The target was a Ubiquitin Mut7-C domain-containing protein from Sporomusaceae.

Target sequence: MVIEVRLFAELKKYAPSSTSGVLAVDVSESILVKELLEELEILESEVGSIKVNGHACDVRYALDDGDRIDLLPTKNN

Starting minibinder sequence: GIEEIEKEFKELVKELKKLSKTNEGENEPDTIFEIIRTMITMFKKILKSKGYEDEEILKILIKLAKELAKEFKEFAVIFIKKQ

Structure prediction before any mutation:
């Protein structure tokens, strides 16, 4: 399954080879957002909000093929 | 062999990138992602049909990720084996 991961603001540092901060991630089976962050080595503490296909979700959300996940950093610190 | 599959993959990536441009020369991000997803999905099916095991397919796709990065610099392509 292939998902689209969009990294915003300072989170783009986790995709240095991408000019727009976007990853196309292929994974063999369903993956939780929490597991995705671990595999991408993204610190959960740096993520302020998570949206999947435009809807707010938490790290327990199970991602499906073709899903678009938006990761926004923690604000106001 | 594998070299021929990799060559065909590279050529198809370049062709689809050219076709993804609008008449104004812009590449739509949603279109680029769908191209990447379709190519990965299609080549995994092709490799499975030729008798490759999942681990062999993953190794081949990792090599192809380098070519995708050259053609679609807006995206980085990541392959995760969860198991």
């Amino acid at each position: 399954m292939v998902i689209e991961v969009r990294l915003f603001a300072e989170l783009k540092k986790y995709a240095p080879s991408s000019t727009s901060g976007v990853l196309a991630v292929d994974v063999s089976e369903s993956i939780l957002v929490k597991e995705l962050l671990e595999e991408l080595e993204i610190l959960e503490s740096e993520v302020g909000s998570i949206k999947v296909n435009g809807h707010a979700c938490d790290v327990r959300y199970a991602l499906d093929d073709g899903d678009r996940i938006d990761l926004l950093p923690t604000k106001n610190n | 062999g594998i070299e021929e599959i990799e060559k065909e993959f590279k050529e198809l990536v370049k062709e689809l990138k050219k076709l993804s441009k609008t008449n104004e020369g812009e590449n739509e991000p949603d279109t680029i992602f769908e191209i990447i997803r379709t190519m990965i999905t299609m080549f995994k099916k092709i490799l499975k049909s030729k008798g490759y095991e999942d681990e062999e397919i993953l190794k081949i796709l990792i090599k192809l990720a380098k070519e995708l990065a050259k053609e679609f610099k807006e995206f980085a392509v990541i392959f995760i084996k969860k198991q």

Every structure and outcome described here came from a model's prediction, not from an experiment.

The first trial made three edits to the starting binder, the initial reference: Phe33Gln, Arg37Lys and Lys73Asp. With these, predicted affinity fell sharply. In the binder's second helix, Phe33 had covered target Val2, Ile3, Glu4, Ala24 and Gly66, and Arg37 had formed a salt bridge with target Asp65. The loop backbone at binder Lys73 had hydrogen-bonded to target Thr19. The variant could not be placed reliably. Losing the aromatic ring was a plausible cause, but no edit was isolated.

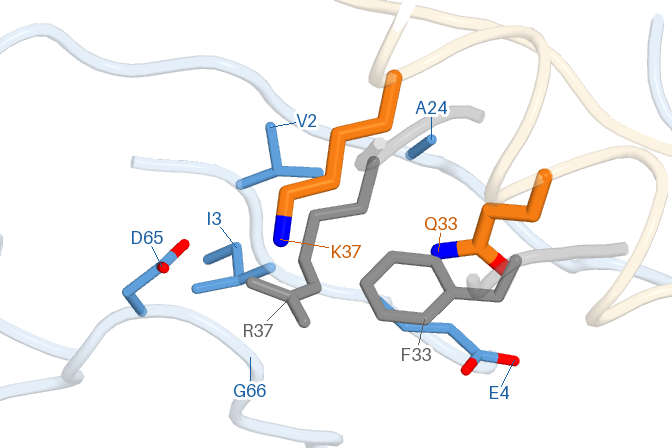
Phe33Gln and Arg37Lys, with old side chains gray, new ones orange, and target Val2, Ile3, Glu4, Ala24, Asp65 and Gly66 blue. These views use one predicted model apiece and draw its polar contacts as dashes; the text goes by what most predictions agree on, which may be fewer bonds.

The model suggested that Ile80Ala, in the binder's strand, left affinity about where it was. Alanine kept the backbone bond to target Asp26 and still touched target Val27 and Glu39, but no longer Val25. Binder Ile78 and Lys82 also lost contacts, while the backbone of binder Lys81 gained a bond to target Glu39, perhaps compensating. The edit was not kept.

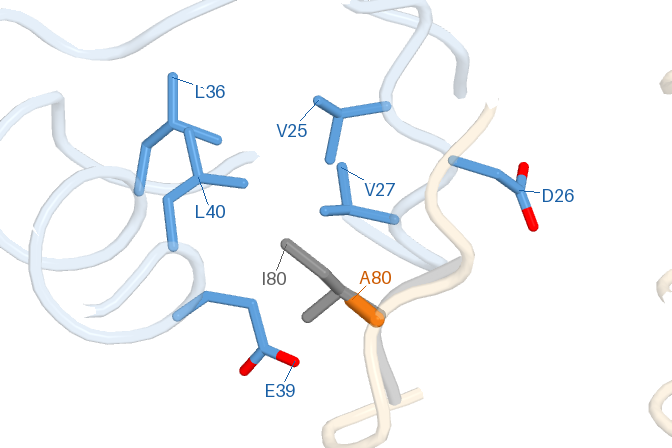
Ile80Ala, shown with target Val25, Asp26, Val27 and Glu39.

When it came to Lys73Leu, Glu74Lys and Phe79Tyr together, predicted binding got much worse. The backbone of the two binder loop residues had bonded to target Ser18, Thr19 and Ser20, while binder Phe79, in the strand, had rested against target Asp26. No dependable bound structure emerged, and the loss could not be assigned to any one edit.

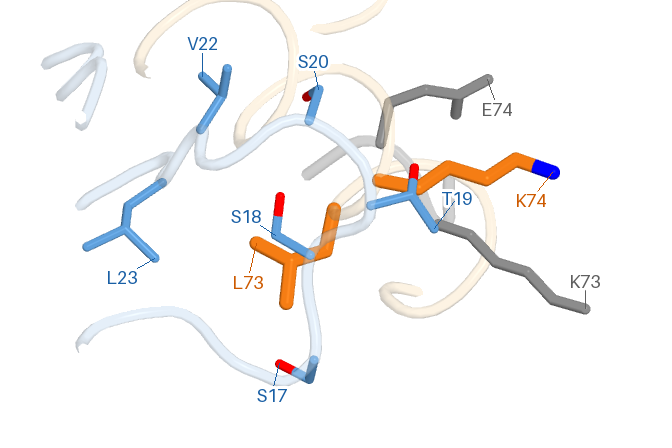
Glu74Lys and Lys73Leu, laid onto the reference's pose, beside target Ser18, Thr19 and Ser20.

The Arg37Glu form of the binder was predicted to grip the target less tightly. Arginine had lain against target Val2 and paired with target Asp65, whereas the variant's placement was uncertain. Reversing the charge probably turned attraction to that aspartate into repulsion, and the starting design remained the reference.

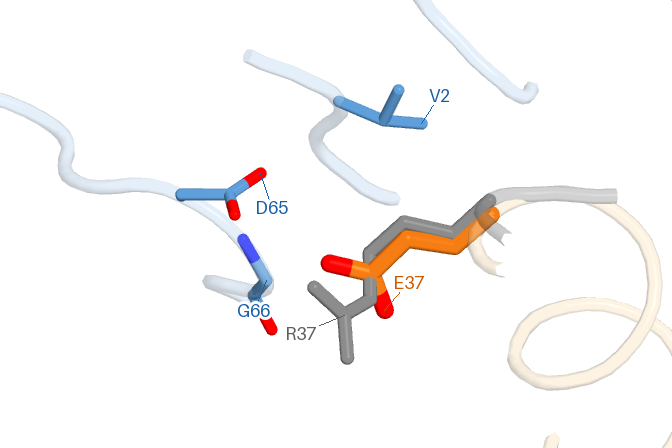
Arg37Glu, shown with target Val2, Asp65 and Gly66.

For Met42Leu, in the binder's second helix, the computed change in binding was a large increase. Neither residue made lasting contact with the target, so the contacts did not explain the gain. Leucine suits helices and is less flexible than methionine, and it may have steadied the binder's own fold. This design became the reference.

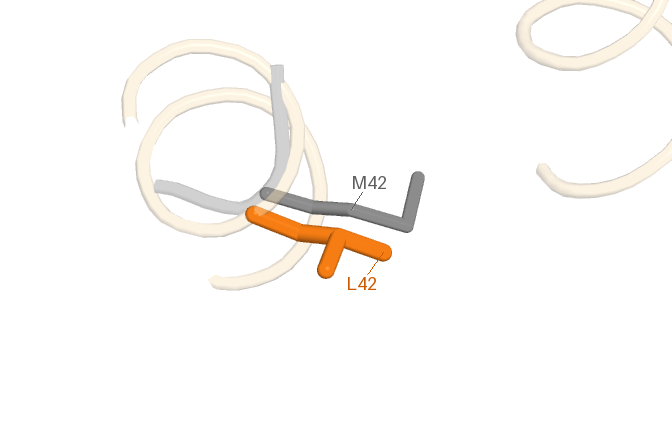
Met42Leu, with no target residue near enough to be drawn.

If tested, Ile36Met would be expected to come out far behind the reference. The binder's isoleucine, also in the second helix, had only grazed target Ala24, yet with methionine the model settled on no convincing complex. A longer side chain may have crowded the interface or disturbed packing within the binder.

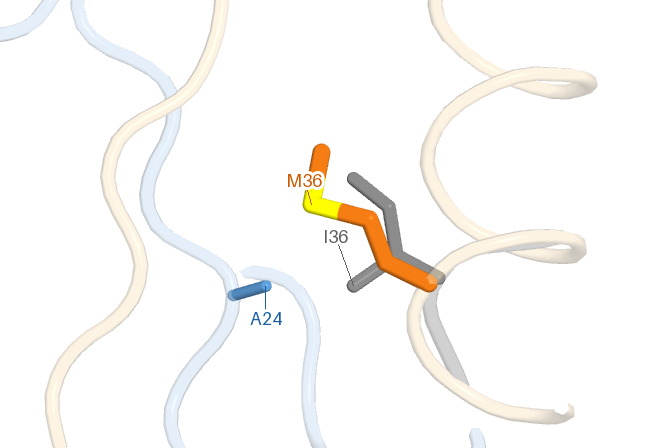
Ile36Met, shown with target Ala24.

With Ala76Ser, in the binder's strand, predicted affinity stayed about where it was. Serine preserved the backbone pairing with target Val22 and Ala24 and added a hydrogen bond to target Ser17. That bond may only have repaid the cost of taking a hydroxyl out of water. The edit was not carried forward.

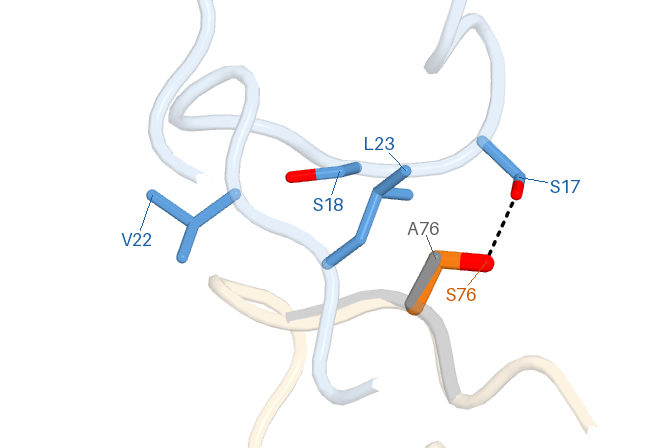
Ala76Ser, shown with target Ser17, Ser18, Val22 and Leu23.

The model suggested that Glu74Ile left affinity far lower than before. The binder's backbone at this loop position still bonded to target Ser18 and now reached target Ser20, but neighboring binder Lys73 lost its hydrogen bonds to target Thr19. A hydrophobic side chain branched close to the backbone may have bent the loop away from its fit with this polar stretch.

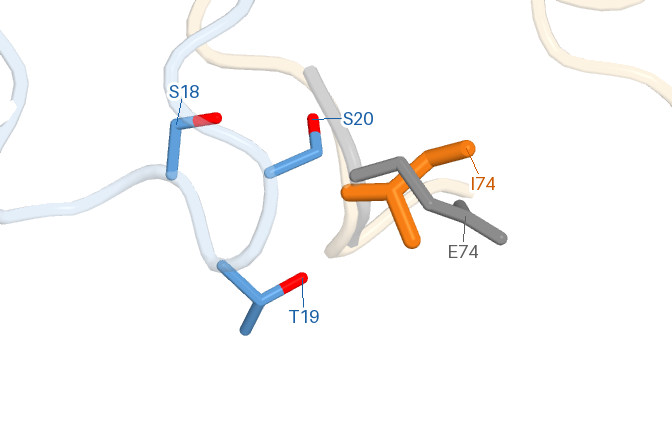
Glu74Ile, shown with target Ser18, Thr19 and Ser20.

As for Ile78Val, predicted binding was essentially unchanged. The shorter side chain gave up contact with target Leu23 and Val25, while the binder's strand kept its backbone bonds to target Ala24 and Asp26. The pairing appeared to matter more here than isoleucine's extra carbon. The reference retained isoleucine.

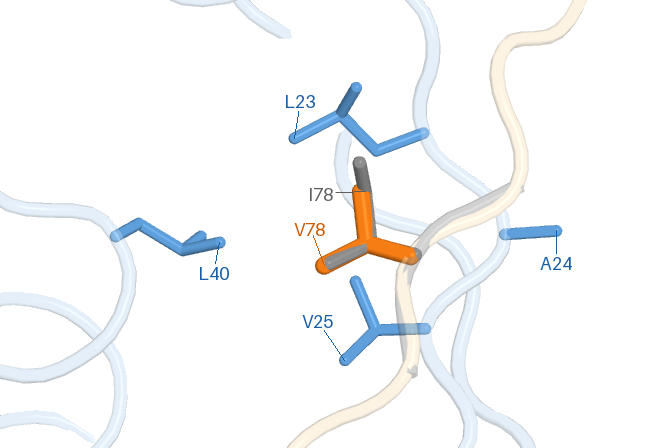
Ile78Val, shown with target Leu23, Ala24, Val25 and Leu40.

The Val77Met form of the binder was modelled as gripping the target far less tightly. Valine, in the strand, had just brushed target Ala24. Methionine sat more fully against it, and binder Ile78 gained contact with target Leu40, so the contacts did not account for the loss. Valine's strong preference for strands may have helped hold this segment in shape.

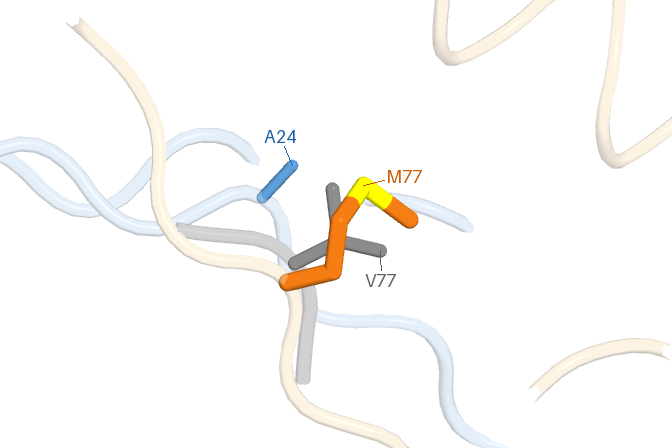
Val77Met, shown with target Ala24.

For Ile36Arg, Arg37Ser and Ile40Trp together, the predicted change in binding was a large decrease. Along the binder's helix, Ile36 had skimmed target Ala24, Arg37 had met target Val2, Gly66 and Asp65, and Ile40 had leaned on target Val2 and Asp26. The variant had no trustworthy placement. A misplaced charge, a lost salt bridge or excess bulk could each have contributed.

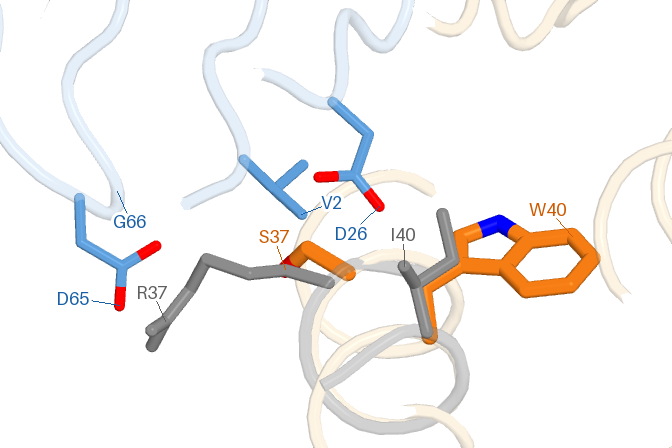
Arg37Ser and Ile40Trp, shown with target Val2, Asp26, Asp65 and Gly66.

If tested, Phe75Tyr would be expected to finish about level with the reference. The ring, in the binder's loop, stayed against target Glu4 and Val22, and tyrosine added contact with target Ala24 and a hydrogen bond to target Glu4. Either aromatic residue seemed to serve, perhaps because water competed for the new bond. Phenylalanine was retained.

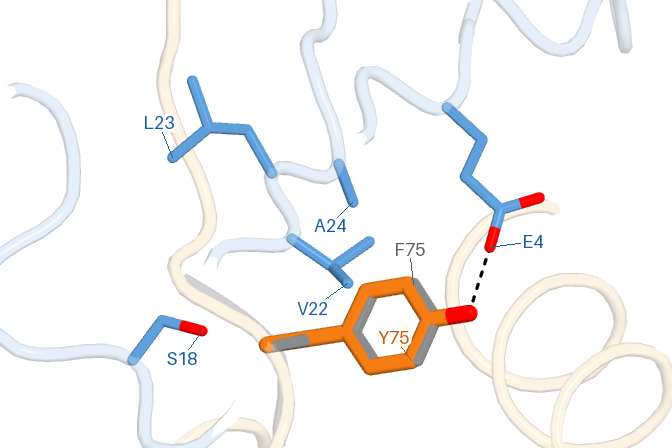
Phe75Tyr, shown with target Glu4, Val22 and Ala24.

With Lys44Asn, in the binder's second helix, computed affinity held roughly steady. The salt bridge to target Asp26 disappeared, and asparagine found no regular partner on the target. Elsewhere, the backbones of binder Ile80 and Lys82 gained bonds to target Ser28. Either the bridge contributed little or those bonds offset its loss. The edit was not kept.

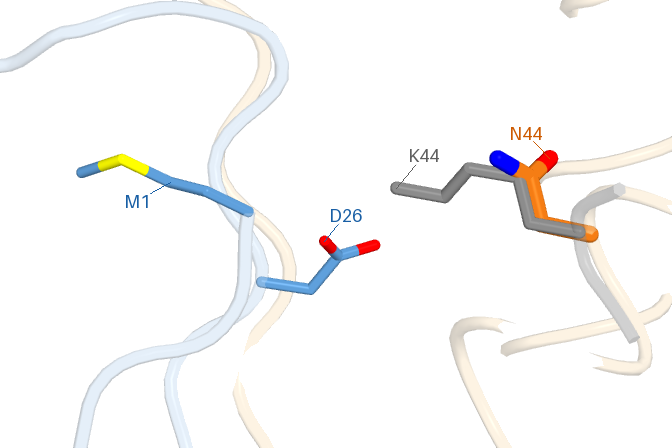
Lys44Asn, shown with target Met1 and Asp26.

The model suggested that Ala76Gln left affinity higher than before. Glutamine maintained the strand pairing with target Val22 and Ala24, lay against target Ala15 and Leu23, and hydrogen-bonded to both the side chain and backbone of target Ser17. Serine had also bonded to that residue without benefit, so the gain probably came from glutamine's longer reach, which added packing and the bond to the target's backbone. This design became the reference.

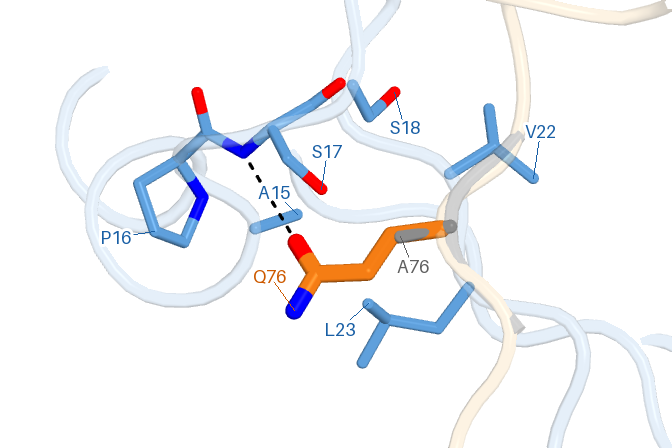
Ala76Gln, shown with target Ala15, Ser17, Val22 and Leu23.

When it came to Glu74Gln, predicted binding stayed much the same. The binder's backbone bond to target Ser18 persisted. Read alongside the isoleucine trial, this suggested that the negative charge was dispensable, and that a flexible polar side chain suited the loop. Glutamate stayed in the reference.

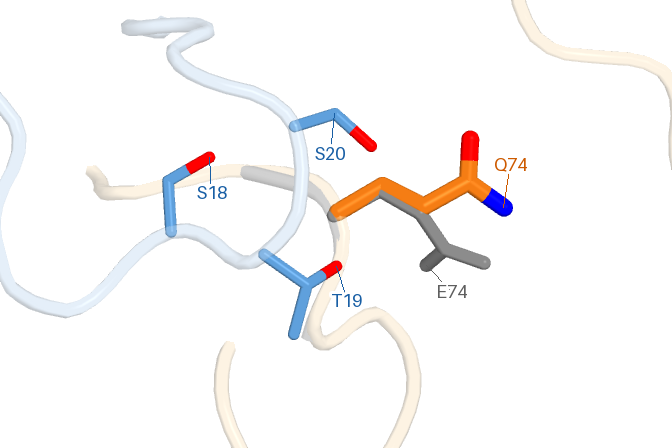
Glu74Gln, shown with target Ser18, Thr19 and Ser20.

The binder carrying Lys44Arg, Lys73Pro and Lys82His was predicted to grip the target more tightly. Binder Arg44 kept the salt bridge to target Asp26, and binder Pro73 kept the backbone bonds to target Thr19, possibly stiffening the loop. In the binder's tail, Lys82 had bonded to the backbone of target Ser30 and paired with target Glu35. Histidine instead nestled against target Val27, Ile31 and Glu35, hydrogen-bonding to that glutamate and, through its backbone, to target Ser28. Binder Ile80 also reached target Leu40. Although the contacts changed most at the tail, no single edit could be credited. All three were carried forward.

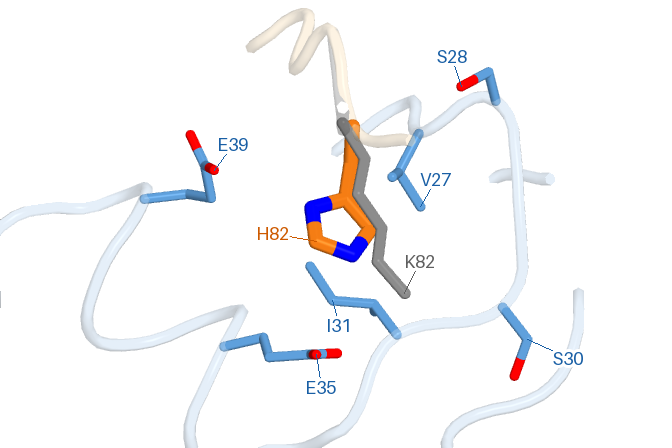
Lys82His, shown with target Val27, Ser28, Ser30, Ile31 and Glu35.

The best design overall combined Met42Leu, Lys44Arg, Lys73Pro, Ala76Gln and Lys82His. Its predicted binding was far better than that of the start, and its interface was modelled with confidence.

Final minibinder sequence: GIEEIEKEFKELVKELKKLSKTNEGENEPDTIFEIIRTMITLFRKILKSKGYEDEEILKILIKLAKELAKEFPEFQVIFIKHQ

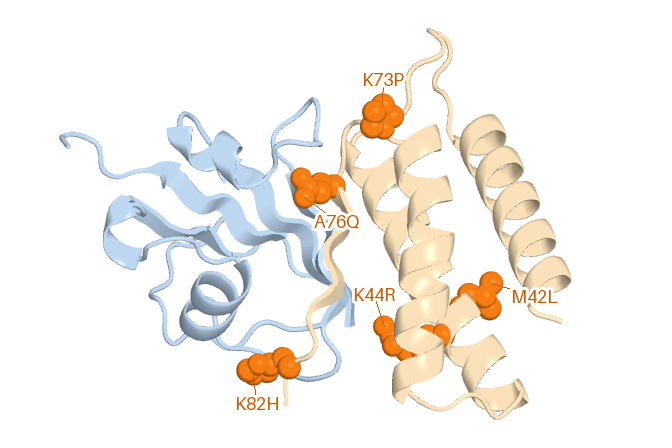
The whole final complex, with the target pale blue, the binder pale orange, and side chains that differ from the start as orange spheres.

Taken together, the predictions favored a binder strand whose backbone at positions 76, 78 and 80 paired with target Val22, Ala24 and Asp26. Smaller hydrophobic side chains were tolerated at binder position 78 or 80, while position 76 benefited from a long polar residue reaching target Ala15 and Ser17. In the preceding binder loop, they favored intact backbone bonds to target Ser18 and Thr19, with lysine or proline at 73, glutamate or glutamine at 74, and an aromatic ring at 75. Histidine at binder position 82 fitted beside target Ile31 and Glu35, though it was tried only in combination.

On the binder's helix, the favored arrangement kept Phe33 and Ile40 over the patch around target Val2, Arg37 opposite target Asp65, and leucine at position 42, away from direct contact. The salt bridge from binder position 44 appeared optional. The predictions argued against an acidic residue at binder position 37, methionine at 36 or 77, and isoleucine at 74, and against treating an added contact alone as a sign of tighter binding.